# Design review: a nanobody against Aerococcus christensenii adenylate cyclase

The target is adenylate cyclase from Aerococcus christensenii, possibly a single domain of it: MNYVLETEFKNILSPEEYHKLLTHFKLDQQTANEQNNLYFDTASGQLKEAHAALRLRLTPSYAHLTFKQKFNSAQSKEVTDSLPLPLGQTIWQTGQLEIGPHVQDVLVELGIEPADLQILGRFHTKRLSGEWQGNTLVLDACHFPNFNDFELEMESPDSLEEAEKAFHRFLSTYHIPRRPSKQKVARMLLSDALYSFKTQSLKKGGRE

The starting nanobody (VHH) is: EVQLVESGGGLVQAGGSLRLSCVASGIDISKSRLAWYRQPPGNERDWVATILLAYDVVADSVKGRFTVSRDNAKNTLYLQMNSLEPEDTATYYCWDRDNGIWGQGTLVTVSS

Predicted complex (target, then binder):
């Protein structure tokens, strides 16, 4: 299969909520999946216009190039190419993207030239995973240059209707208000803007 | 040599609108991370908006009133400022993050 259909729901967590869930599900007793994420789009935003994203995810053990396109707020199509780890490391360092065969097929369908893809940004994610009532729980600590935030994801094998009910039941059970996540690209841009402001202020004032 | 030149500043009454321009040379703005900053009289520069490719973010203080955009054919960055308030009085600068280059600034004065 060249792609996977996903049903998932996302919520921003407070630091207190993140740590309570981490402890309650004993996720602090596992080794976190440490992920370097690098996102791409064209200058005109062809992936954005298609409600899609293209991401390199680099870990110590693997490199995945993933295309993800949303059908609606909870459902998406994913296509992933596994890249040799040294190639993924080179792409991470240089931003010079080399496309795998399955992602290339999707880009051709969308009329996107791989040479037109450019870096949107990089950020680090510390991911911990668990289960709740047959659903996959994902707790992400997202590390941007100037701030961290925390995100809950719930991935479900069930129908959209049952998955949504399970997600709201989870939030209610653990007393977490619904906080829709902003797109990761917007969070990257905001974080970078705040970092650049701080750096310019310090440089203007010397060693302040 | 990278250069950024702002224009479009001036005196405007509260509630009015202005559009600032930043003409770039020596870079391709379609690929650049560009920003607008402002420096109110007697204060430090504050971030206003950032654009990269087709993505943008704006500061909470101007959300809903200011819009950042660009015209790639003219290599020009814009800041559309609506519903201007006296507190928007500042010198406005465009900034190229990748090269660390500032424009000279354009003064906006909003009178009550």
């Amino acid at each position: 299969m060249n792609y996977v259909l996903e049903t998932e729901f996302k919520n921003i967590l407070s630091p207190e909520e993140y740590h309570k869930l981490l402890t309650h599900f004993k996720l602090d007793q596992q080794t976190a999946n440490e992920q370097n994420n690098l996102y791409f789009d064209t200058a005109s935003g062809q992936l954005k216009e298609a409600h899609a994203a293209l991401r390199l995810r680099l870990t110590p053990s693997y490199a995945h190039l993933t295309f993800k396109q949303k059908f609606n707020s909870a459902q998406s199509k994913e296509v992933t190419d596994s890249l040799p780890l040294p190639l993924g490391q080179t792409i991470w360092q240089t931003g010079q993207l080399e496309i795998g065969p399955h992602v290339q097929d999707v880009l051709v369908e969308l009329g996107i030239e791989p040479a037109d893809l450019q870096i949107l940004g990089r950020f680090h994610t510390k991911r911990l995973s668990g289960e709740w009532q047959g659903n996959t729980l994902v707790l992400d600590a997202c590390h941007f240059p100037n701030f961290n935030d925390f995100e809950l994801e719930m991935e479900s094998p069930d129908s959209l209707e049952e998955a949504e009910k399970a997600f709201h039941r989870f939030l209610s059970t653990y007393h977490i208000p619904r906080r829709p996540s902003k797109q990761k690209v917007a969070r990257m841009l905001l974080s970078d803007a705040l970092y650049s402001f701080k750096t310019q202020s310090l440089k203007k004032g010397g060693r302040e | 040599e990278v250069q950024l030149v702002e224009s479009g500043g001036g005196l405007v009454q509260a509630g009015g609108s202005l559009r600032l321009s930043c003409v770039a040379s020596g870079i391709d703005i379609s690929k650049s991370r560009l920003a607008w900053y402002r420096q109110p009289p007697g204060n430090e520069r504050d971030w206003v908006a950032t654009i990269l490719l087709a993505y943008d973010v704006v500061a909470d203080s101007v959300k809903g009133r200011f819009t950042v955009s660009r015209d790639n054919a003219k290599n020009t960055l814009y800041l559309q400022m609506n519903s201007l308030e006296p507190e928007d009085t500042a010198t406005y600068y465009c900034w190229d993050r990748d090269n660390g280059i500032w424009g000279q600034g354009t003064l906006v004065t909003v009178s009550s």

Residues are numbered sequentially along each chain, not by an antibody scheme. All structures and outcomes here are computed, and none is a laboratory measurement.

The site has two adjoining parts. One is a patch formed by target Asp41, Ala43, Lys48, Gln118 and Leu120, where the binder's CDR2 places Leu53, Ala54 and Tyr55. The other is a helical face that includes target Leu189, Leu190, Asp192, Ala193, Ser196, Phe197 and Gln200. Binder Leu52, Val57, Trp95 and the framework residues Tyr37, Trp47 and Trp102 lie against it, while binder Arg33 and Arg97 form salt bridges with target Asp192.

Every mutation is in the binder, and each variant is compared with its parent, the best design up to that point.

## 1. Ala54→Ser and Tyr55→Leu

These CDR2 mutations produce much weaker predicted binding, and the parent stays. In the parent, Tyr55 hydrogen-bonds to target Asp41 and rests against Lys48, Leu120 and Val185, while the Ala54 backbone bonds to target Lys48. The variant has no reliable placement. Leucine cannot replace the tyrosine hydroxyl, a plausible cause, though the serine may contribute.

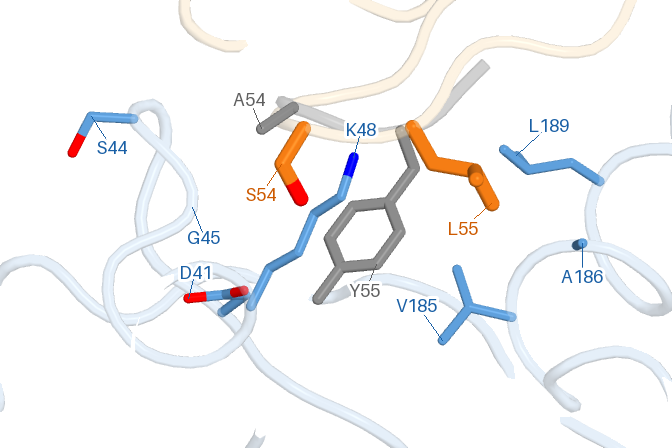
Tyr55→Leu and Ala54→Ser are overlaid on the parent's pose near target Asp41 and Lys48, with old side chains gray, new ones orange and target residues blue. In every panel, a dashed line is a polar contact in that particular model; the text counts only contacts that most of the models share.

## 2. Leu53→Ile and Tyr55→Glu

Modelled target engagement falls sharply with this pair, and no dependable pose emerges. Leu53 normally nestles among target Asp41, Ala43, Gln118 and Leu120, where isoleucine's earlier branch may fit poorly. Glu55 would replace a ring with a negative charge beside target Asp41, which probably repels it.

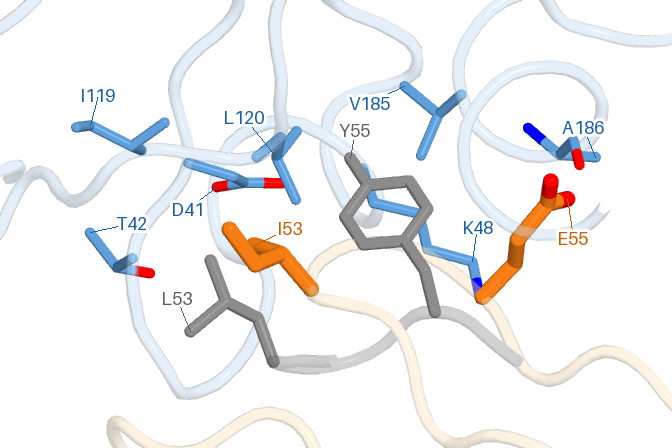
Tyr55→Glu and Leu53→Ile are overlaid on the parent's pose near target Asp41, Lys48 and Leu120.

## 3. Leu53→Arg and Asp56→Ile

The predicted interface after these mutations is less stable than the parent's. Arg53 keeps contact with target Gln118 and bonds to the Ile119 backbone, but gives up Asp41, Ala43 and Leu120. Asp56 only grazes target Leu189, and Ile56 finds no lasting partner. The binder shifts, separating its Lys31 from target Gln118 and its Tyr37 from target Phe197. A long, charged side chain seems a poor substitute for leucine's compact fit.

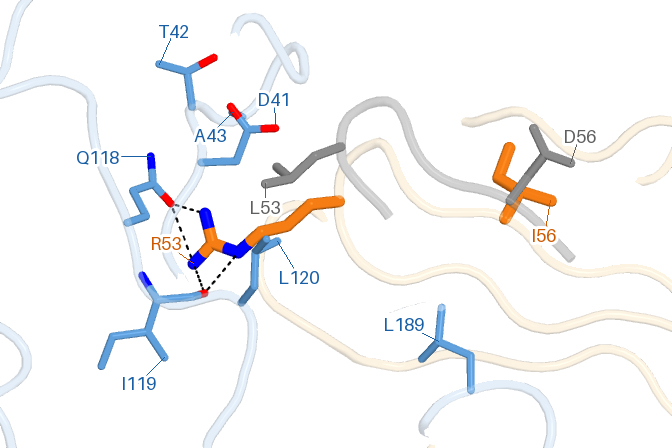
Leu53→Arg and Asp56→Ile are shown with target Gln118, Ile119, Leu120 and Leu189.

## 4. Arg33→Asn and Leu53→Thr

Predicted affinity declines steeply from the parent with these mutations, and the binder cannot be placed with confidence. Asparagine in CDR1 lacks the charge and reach that pair Arg33 with target Asp192. Threonine offers less nonpolar surface than Leu53 to target Ala43 and Leu120. Either loss could account for the result.

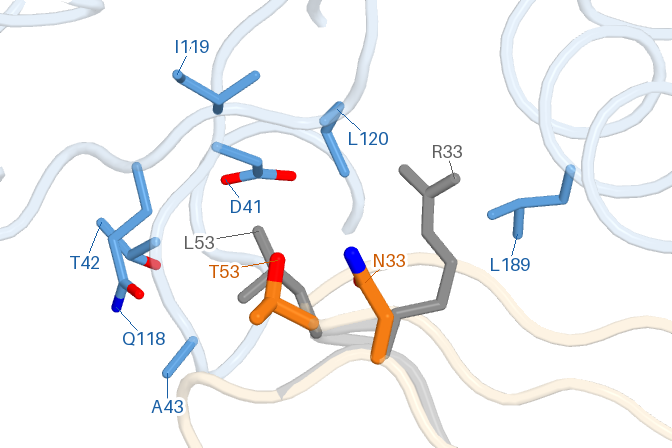
Leu53→Thr and Arg33→Asn are overlaid on the parent's pose, with target Ala43, Gln118, Leu120 and Leu189.

## 5. Ala54→Leu and Arg97→Glu

Together these mutations push expected binding far downward, leaving no trustworthy pose. Ala54 sits close enough to bond to target Lys48 through its backbone, so leucine may crowd the neighboring target loop. Glu97, in CDR3, cannot keep arginine's salt bridge to target Asp192. This variant alone cannot separate the two effects.

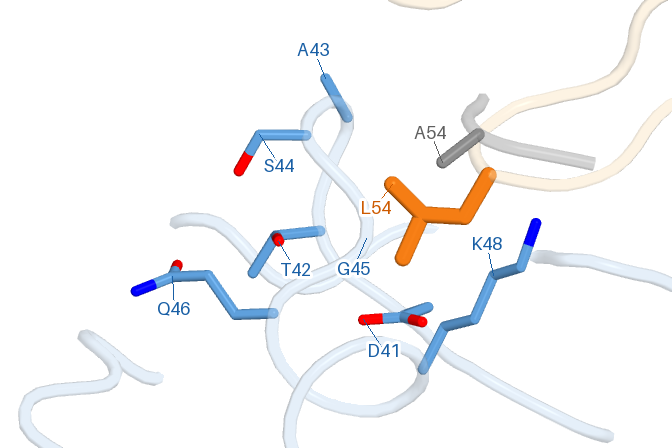
Ala54→Leu is overlaid on the parent's pose beside target Ala43, Ser44, Gly45 and Lys48.

## 6. Leu52→Ile and Gly100→Asp

This pair yields tighter predicted binding and becomes the new parent. Position 52 keeps target Leu189 but trades Leu120 for Asp192. In CDR3, where glycine had no stable partner, Asp100 forms a salt bridge with target Lys203.

Binder Thr50, Ala54 and Tyr55 gain contact with target Ala193, Ser44 and Leu189, respectively. Tyr55 leaves target Val185, Tyr37 loses its bond to the target Phe197 backbone, and Arg33 lies less closely against target Asp192. The new charge pair and the repacking are both plausible sources of the gain.

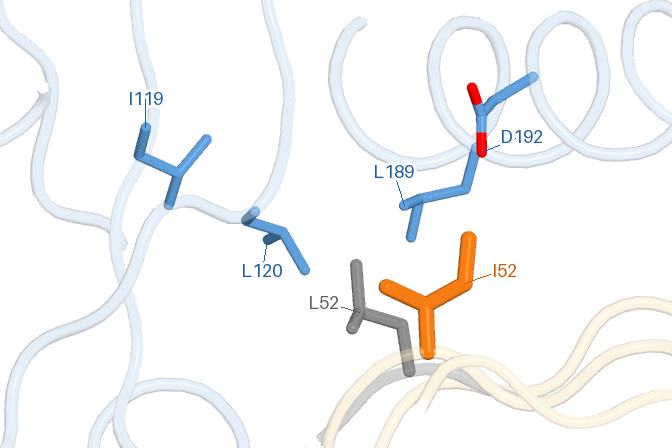
Leu52→Ile is shown with target Ile119, Leu120, Leu189 and Asp192.

## 7. Ile52→Met and Tyr55→Arg

These mutations greatly reduce modelled engagement, and the variant is set aside without a credible pose. Methionine replaces the branched side chain against target Leu189 with a longer, more flexible one. Arg55 could in principle pair with target Asp41, but it would bring positive charge near target Lys48 and remove the ring lying against Leu120 and Leu189.

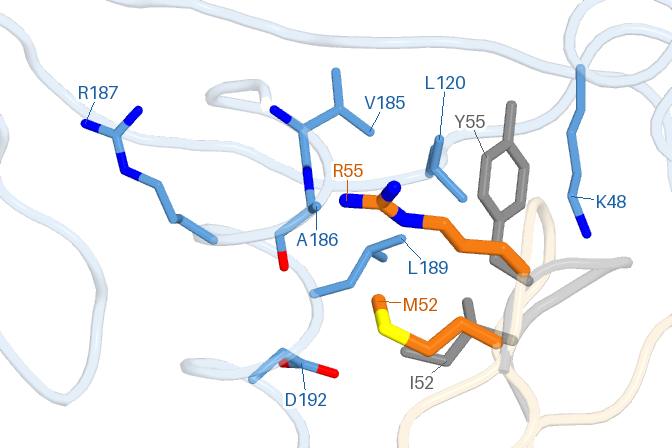
Tyr55→Arg and Ile52→Met are overlaid on the parent's pose near target Lys48, Leu120, Leu189 and Asp192.

## 8. Ala54→Tyr and Trp95→Arg

The interface is predicted to be far less stable after these mutations, and its geometry is uncertain. Ala54 lies against target Ser44, where a tyrosine ring may not fit. Trp95, in CDR3, covers target Ser196 and Gln200 with a broad, flat surface that arginine would struggle to reproduce.

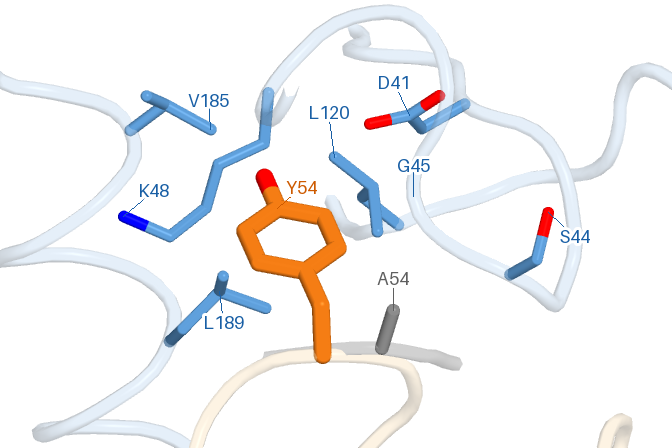
Ala54→Tyr is shown with target Asp41, Ser44, Gly45 and Lys48.

## 9. Asp56→Glu and Val58→Ile

Predicted affinity improves with these conservative CDR2 mutations, and both are carried forward. Asp56 merely brushes target Lys48 in the parent, and neither new residue holds a consistent target contact. Binder Asp100 switches its salt bridge from target Lys203 to Lys204, while Trp47 loses target Phe197 and Trp102 loses target Gln200. The contacts do not explain the gain.

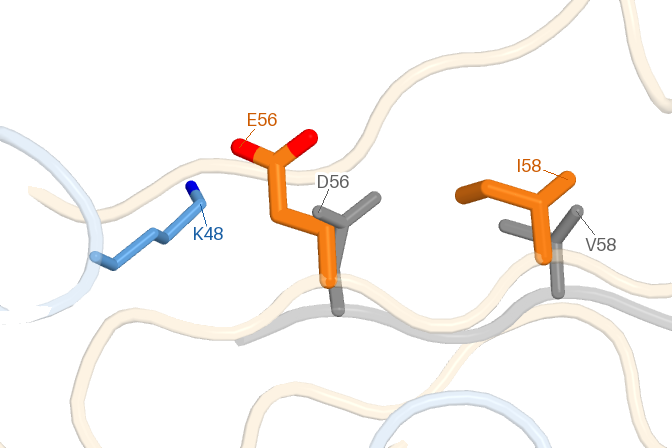
Asp56→Glu and Val58→Ile are shown with target Lys48.

## 10. Leu34→Met and Arg97→Glu

These mutations move expected binding upward, making this variant the parent. Position 34, in CDR1, has no persistent target contact before or after. Glu97 keeps a hydrogen bond to target Ser196 but loses arginine's packing there and its salt bridge to target Asp192.

In the framework, Tyr37 regains its bond to the target Phe197 backbone, Trp47 returns to Phe197, and Trp102 returns to target Gln200. Binder Thr50 leaves target Ala193, and Asp100 loses its bridge to target Lys204. Better framework seating may outweigh these losses, though neither mutation can be credited alone. Glu97 is evidently tolerated here, which casts suspicion on Leu54 in variant 5, although the parents differ.

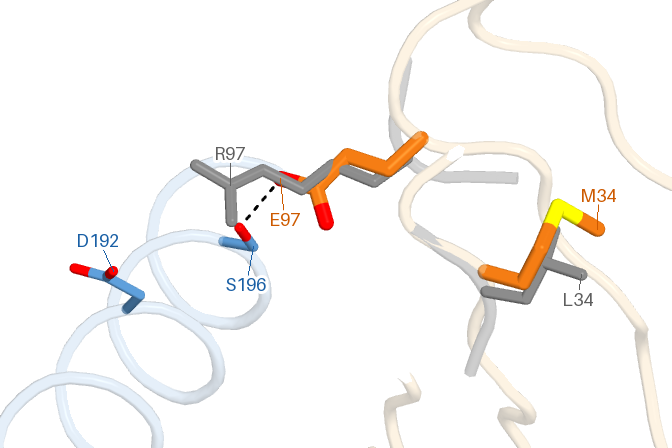
Arg97→Glu and Leu34→Met are shown with target Asp192 and Ser196.

## 11. Glu97→Pro and Asp100→Pro

Two prolines in CDR3 produce weaker predicted binding, and the parent stays. Pro97 touches target Ser196 without the hydrogen bond. Position 100 remains marginal, skimming target Arg207 instead of Gln200 and Lys203. Binder Arg33 gains a bond to target Ser196 and Thr50 meets target Ala193, but Tyr37 loses its bond to target Phe197 and Trp102 leaves target Gln200. A stiffened loop may unsettle the framework.

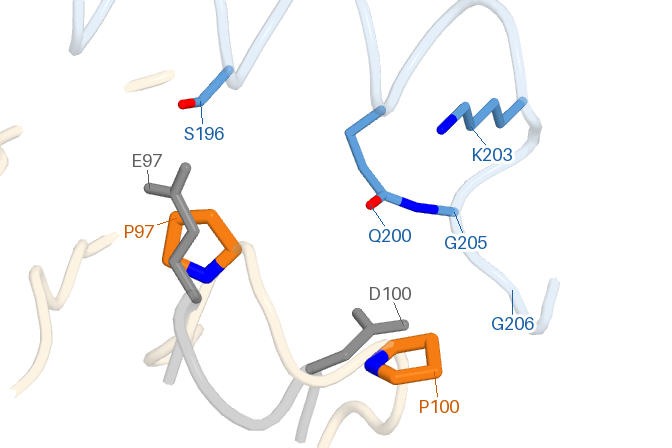
Asp100→Pro and Glu97→Pro are shown with target Ser196, Gln200 and Lys203.

## 12. Tyr55→Ala and Asp100→Tyr

Modelled engagement is much reduced by this pair. The binder adopts another pose, with Ala55 against target Glu109 and Tyr100 making no sustained contact. Because Asp100 contributes little direct contact in the parent, the likelier cause is losing Tyr55's ring and its bond to target Asp41.

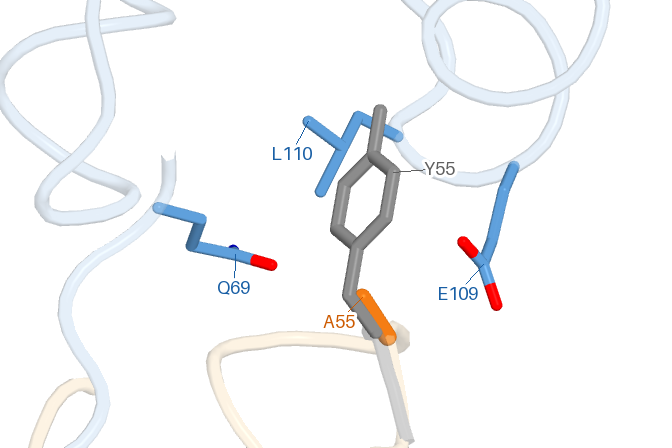
Tyr55→Ala is shown near target Gln69, Glu109 and Leu110, with the parent overlaid on the new pose.

## 13. Ala54→Ser and Tyr55→Met

These mutations leave a predicted interface far less stable than the parent's. Ser54 keeps the backbone bond to target Lys48 and bonds to the Ser44 backbone, but loses the parent's backbone bond with target Ala43. Met55 contacts target Leu120, Ala186 and Leu189, yet loses Asp41 and Lys48.

New salt bridges from binder Glu56 to target Lys48 and binder Asp100 to target Arg207 do not compensate, nor does Thr50 touching target Ala193. This suggests that nonpolar contact alone is insufficient at position 55, although Ser54 may share responsibility.

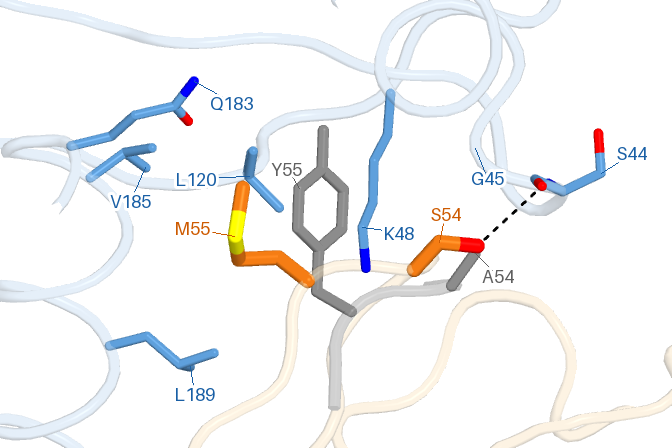
Tyr55→Met and Ala54→Ser are shown with target Ser44, Lys48, Leu120 and Leu189.

## 14. Arg33→Asn and Val57→Trp

Predicted affinity drops far below the parent's with these mutations, and no convincing pose is found. Asn33 cannot retain the binder's remaining salt bridge to target Asp192. Val57 fits against target Leu189 and Leu190, where tryptophan may be too bulky despite being hydrophobic.

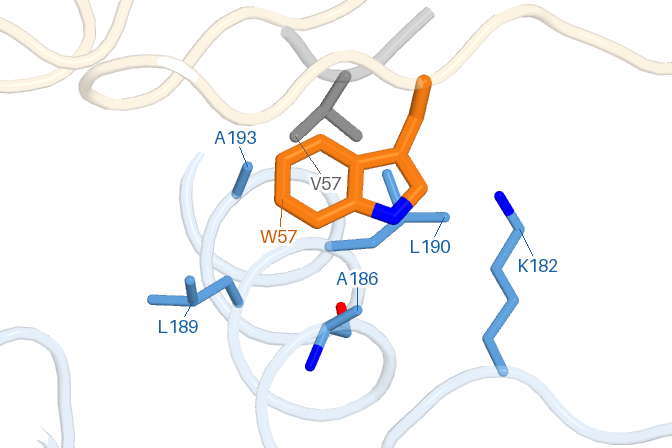
Val57→Trp is shown with target Ala186, Leu189, Leu190 and Ala193.

## 15. Leu53→Ser and Tyr55→Arg

This pair drives expected binding sharply downward. The binder settles differently, with Ser53 lacking a regular partner and Arg55 only just reaching target Leu160. Both original side chains lie against target Asp41 and Leu120, so replacing them together probably removes CDR2's hold on that patch.

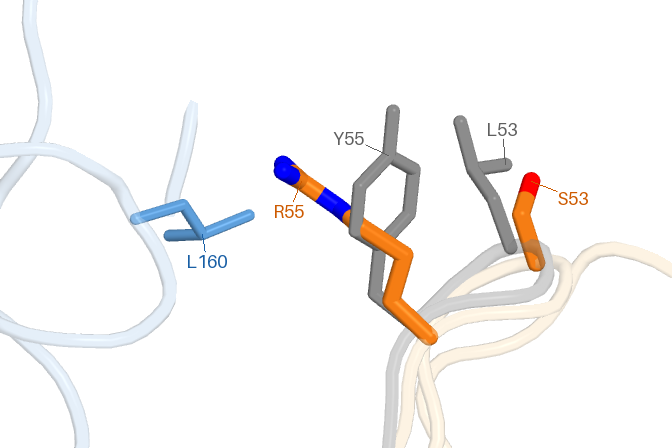
Tyr55→Arg and Leu53→Ser are shown with target Leu160, with the parent overlaid on the new pose.

## 16. Leu53→Tyr and Ala54→Ile

These mutations give much weaker predicted binding and no well-defined pose. Both add bulk where the parent closely follows target Ala43 and Ser44. Crowding could disrupt the Ala54 backbone bonds to target Ala43 and Lys48, even with Tyr55 retained.

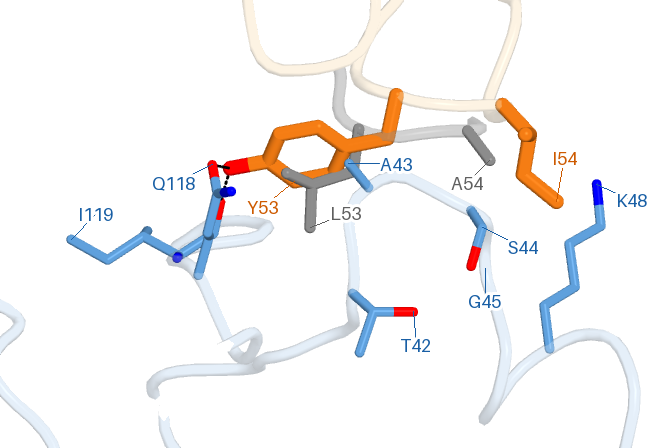
Leu53→Tyr and Ala54→Ile are shown with target Ala43, Ser44, Lys48 and Gln118.

## 17. Ala54→Thr and Tyr55→Gly

Modelled engagement falls heavily with this pair, and the binder's position is unresolved. Threonine adds a branch beside target Ser44. Glycine removes the whole side chain that links target Asp41, Lys48, Leu120 and Leu189, and may also loosen the loop.

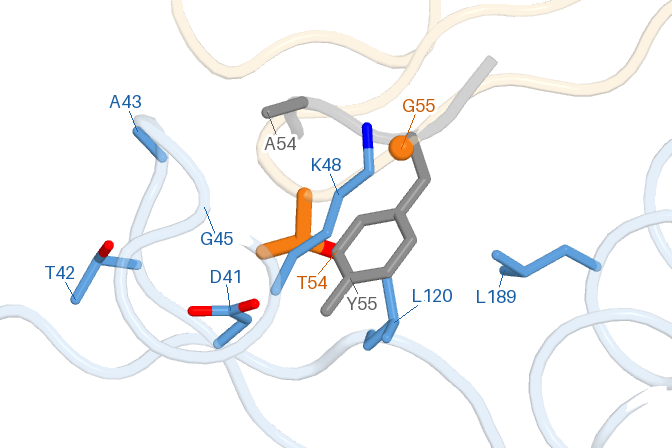
Ala54→Thr and Tyr55→Gly are overlaid on the parent's pose near target Asp41, Ala43, Lys48 and Leu120.

## The final design

Variant 10 is the best overall, with a confidently modelled interface and far better predicted binding than the start. It carries Leu34→Met, Leu52→Ile, Asp56→Glu, Val58→Ile, Arg97→Glu and Gly100→Asp.

Its sequence is: EVQLVESGGGLVQAGGSLRLSCVASGIDISKSRMAWYRQPPGNERDWVATIILAYEVIADSVKGRFTVSRDNAKNTLYLQMNSLEPEDTATYYCWDEDNDIWGQGTLVTVSS

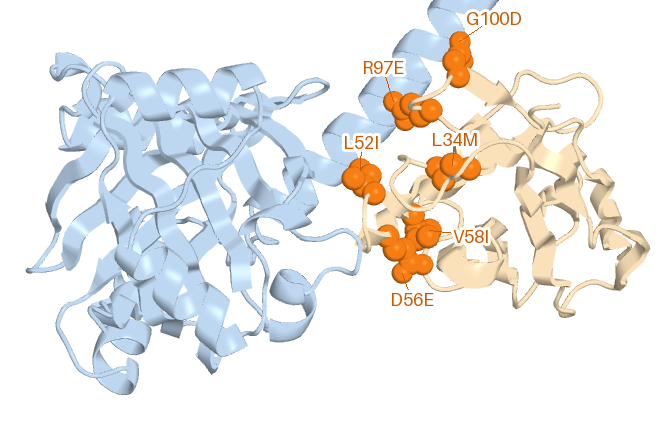
The final complex is shown with the target pale blue, the binder pale orange and side chains that differ from the start as orange spheres.

## What this target wants from a binder

The predictions favor keeping binder Leu53, Ala54 and Tyr55. Position 53 appears to need a medium-sized nonpolar side chain against target Ala43 and Leu120. Position 54 suits a small residue that lets the backbone bond to target Ala43 and Lys48. Position 55 suits a ring that packs against target Leu120 and Leu189 while donating a hydrogen bond to Asp41. Every variant altering these positions fares worse, although each carries a paired mutation, so individual requirements are inferred.

Along the helical face, the models favor compact hydrophobic Ile52 and Val57 against target Leu189, and Arg33 paired with target Asp192. They also retain aromatic Tyr37, Trp47, Trp95 and Trp102 across the stretch from target Leu190 to Gln200. Position 97 accommodates a hydrogen-bonding partner for target Ser196 and need not be positive.

The predicted gains come from conservative substitutions around this core and from pairs that add acidic residues to CDR3. The predictions argue against bulk at positions 54 and 57, charge at 53 or 55, paired prolines in CDR3, and trading the CDR2 fit for peripheral salt bridges.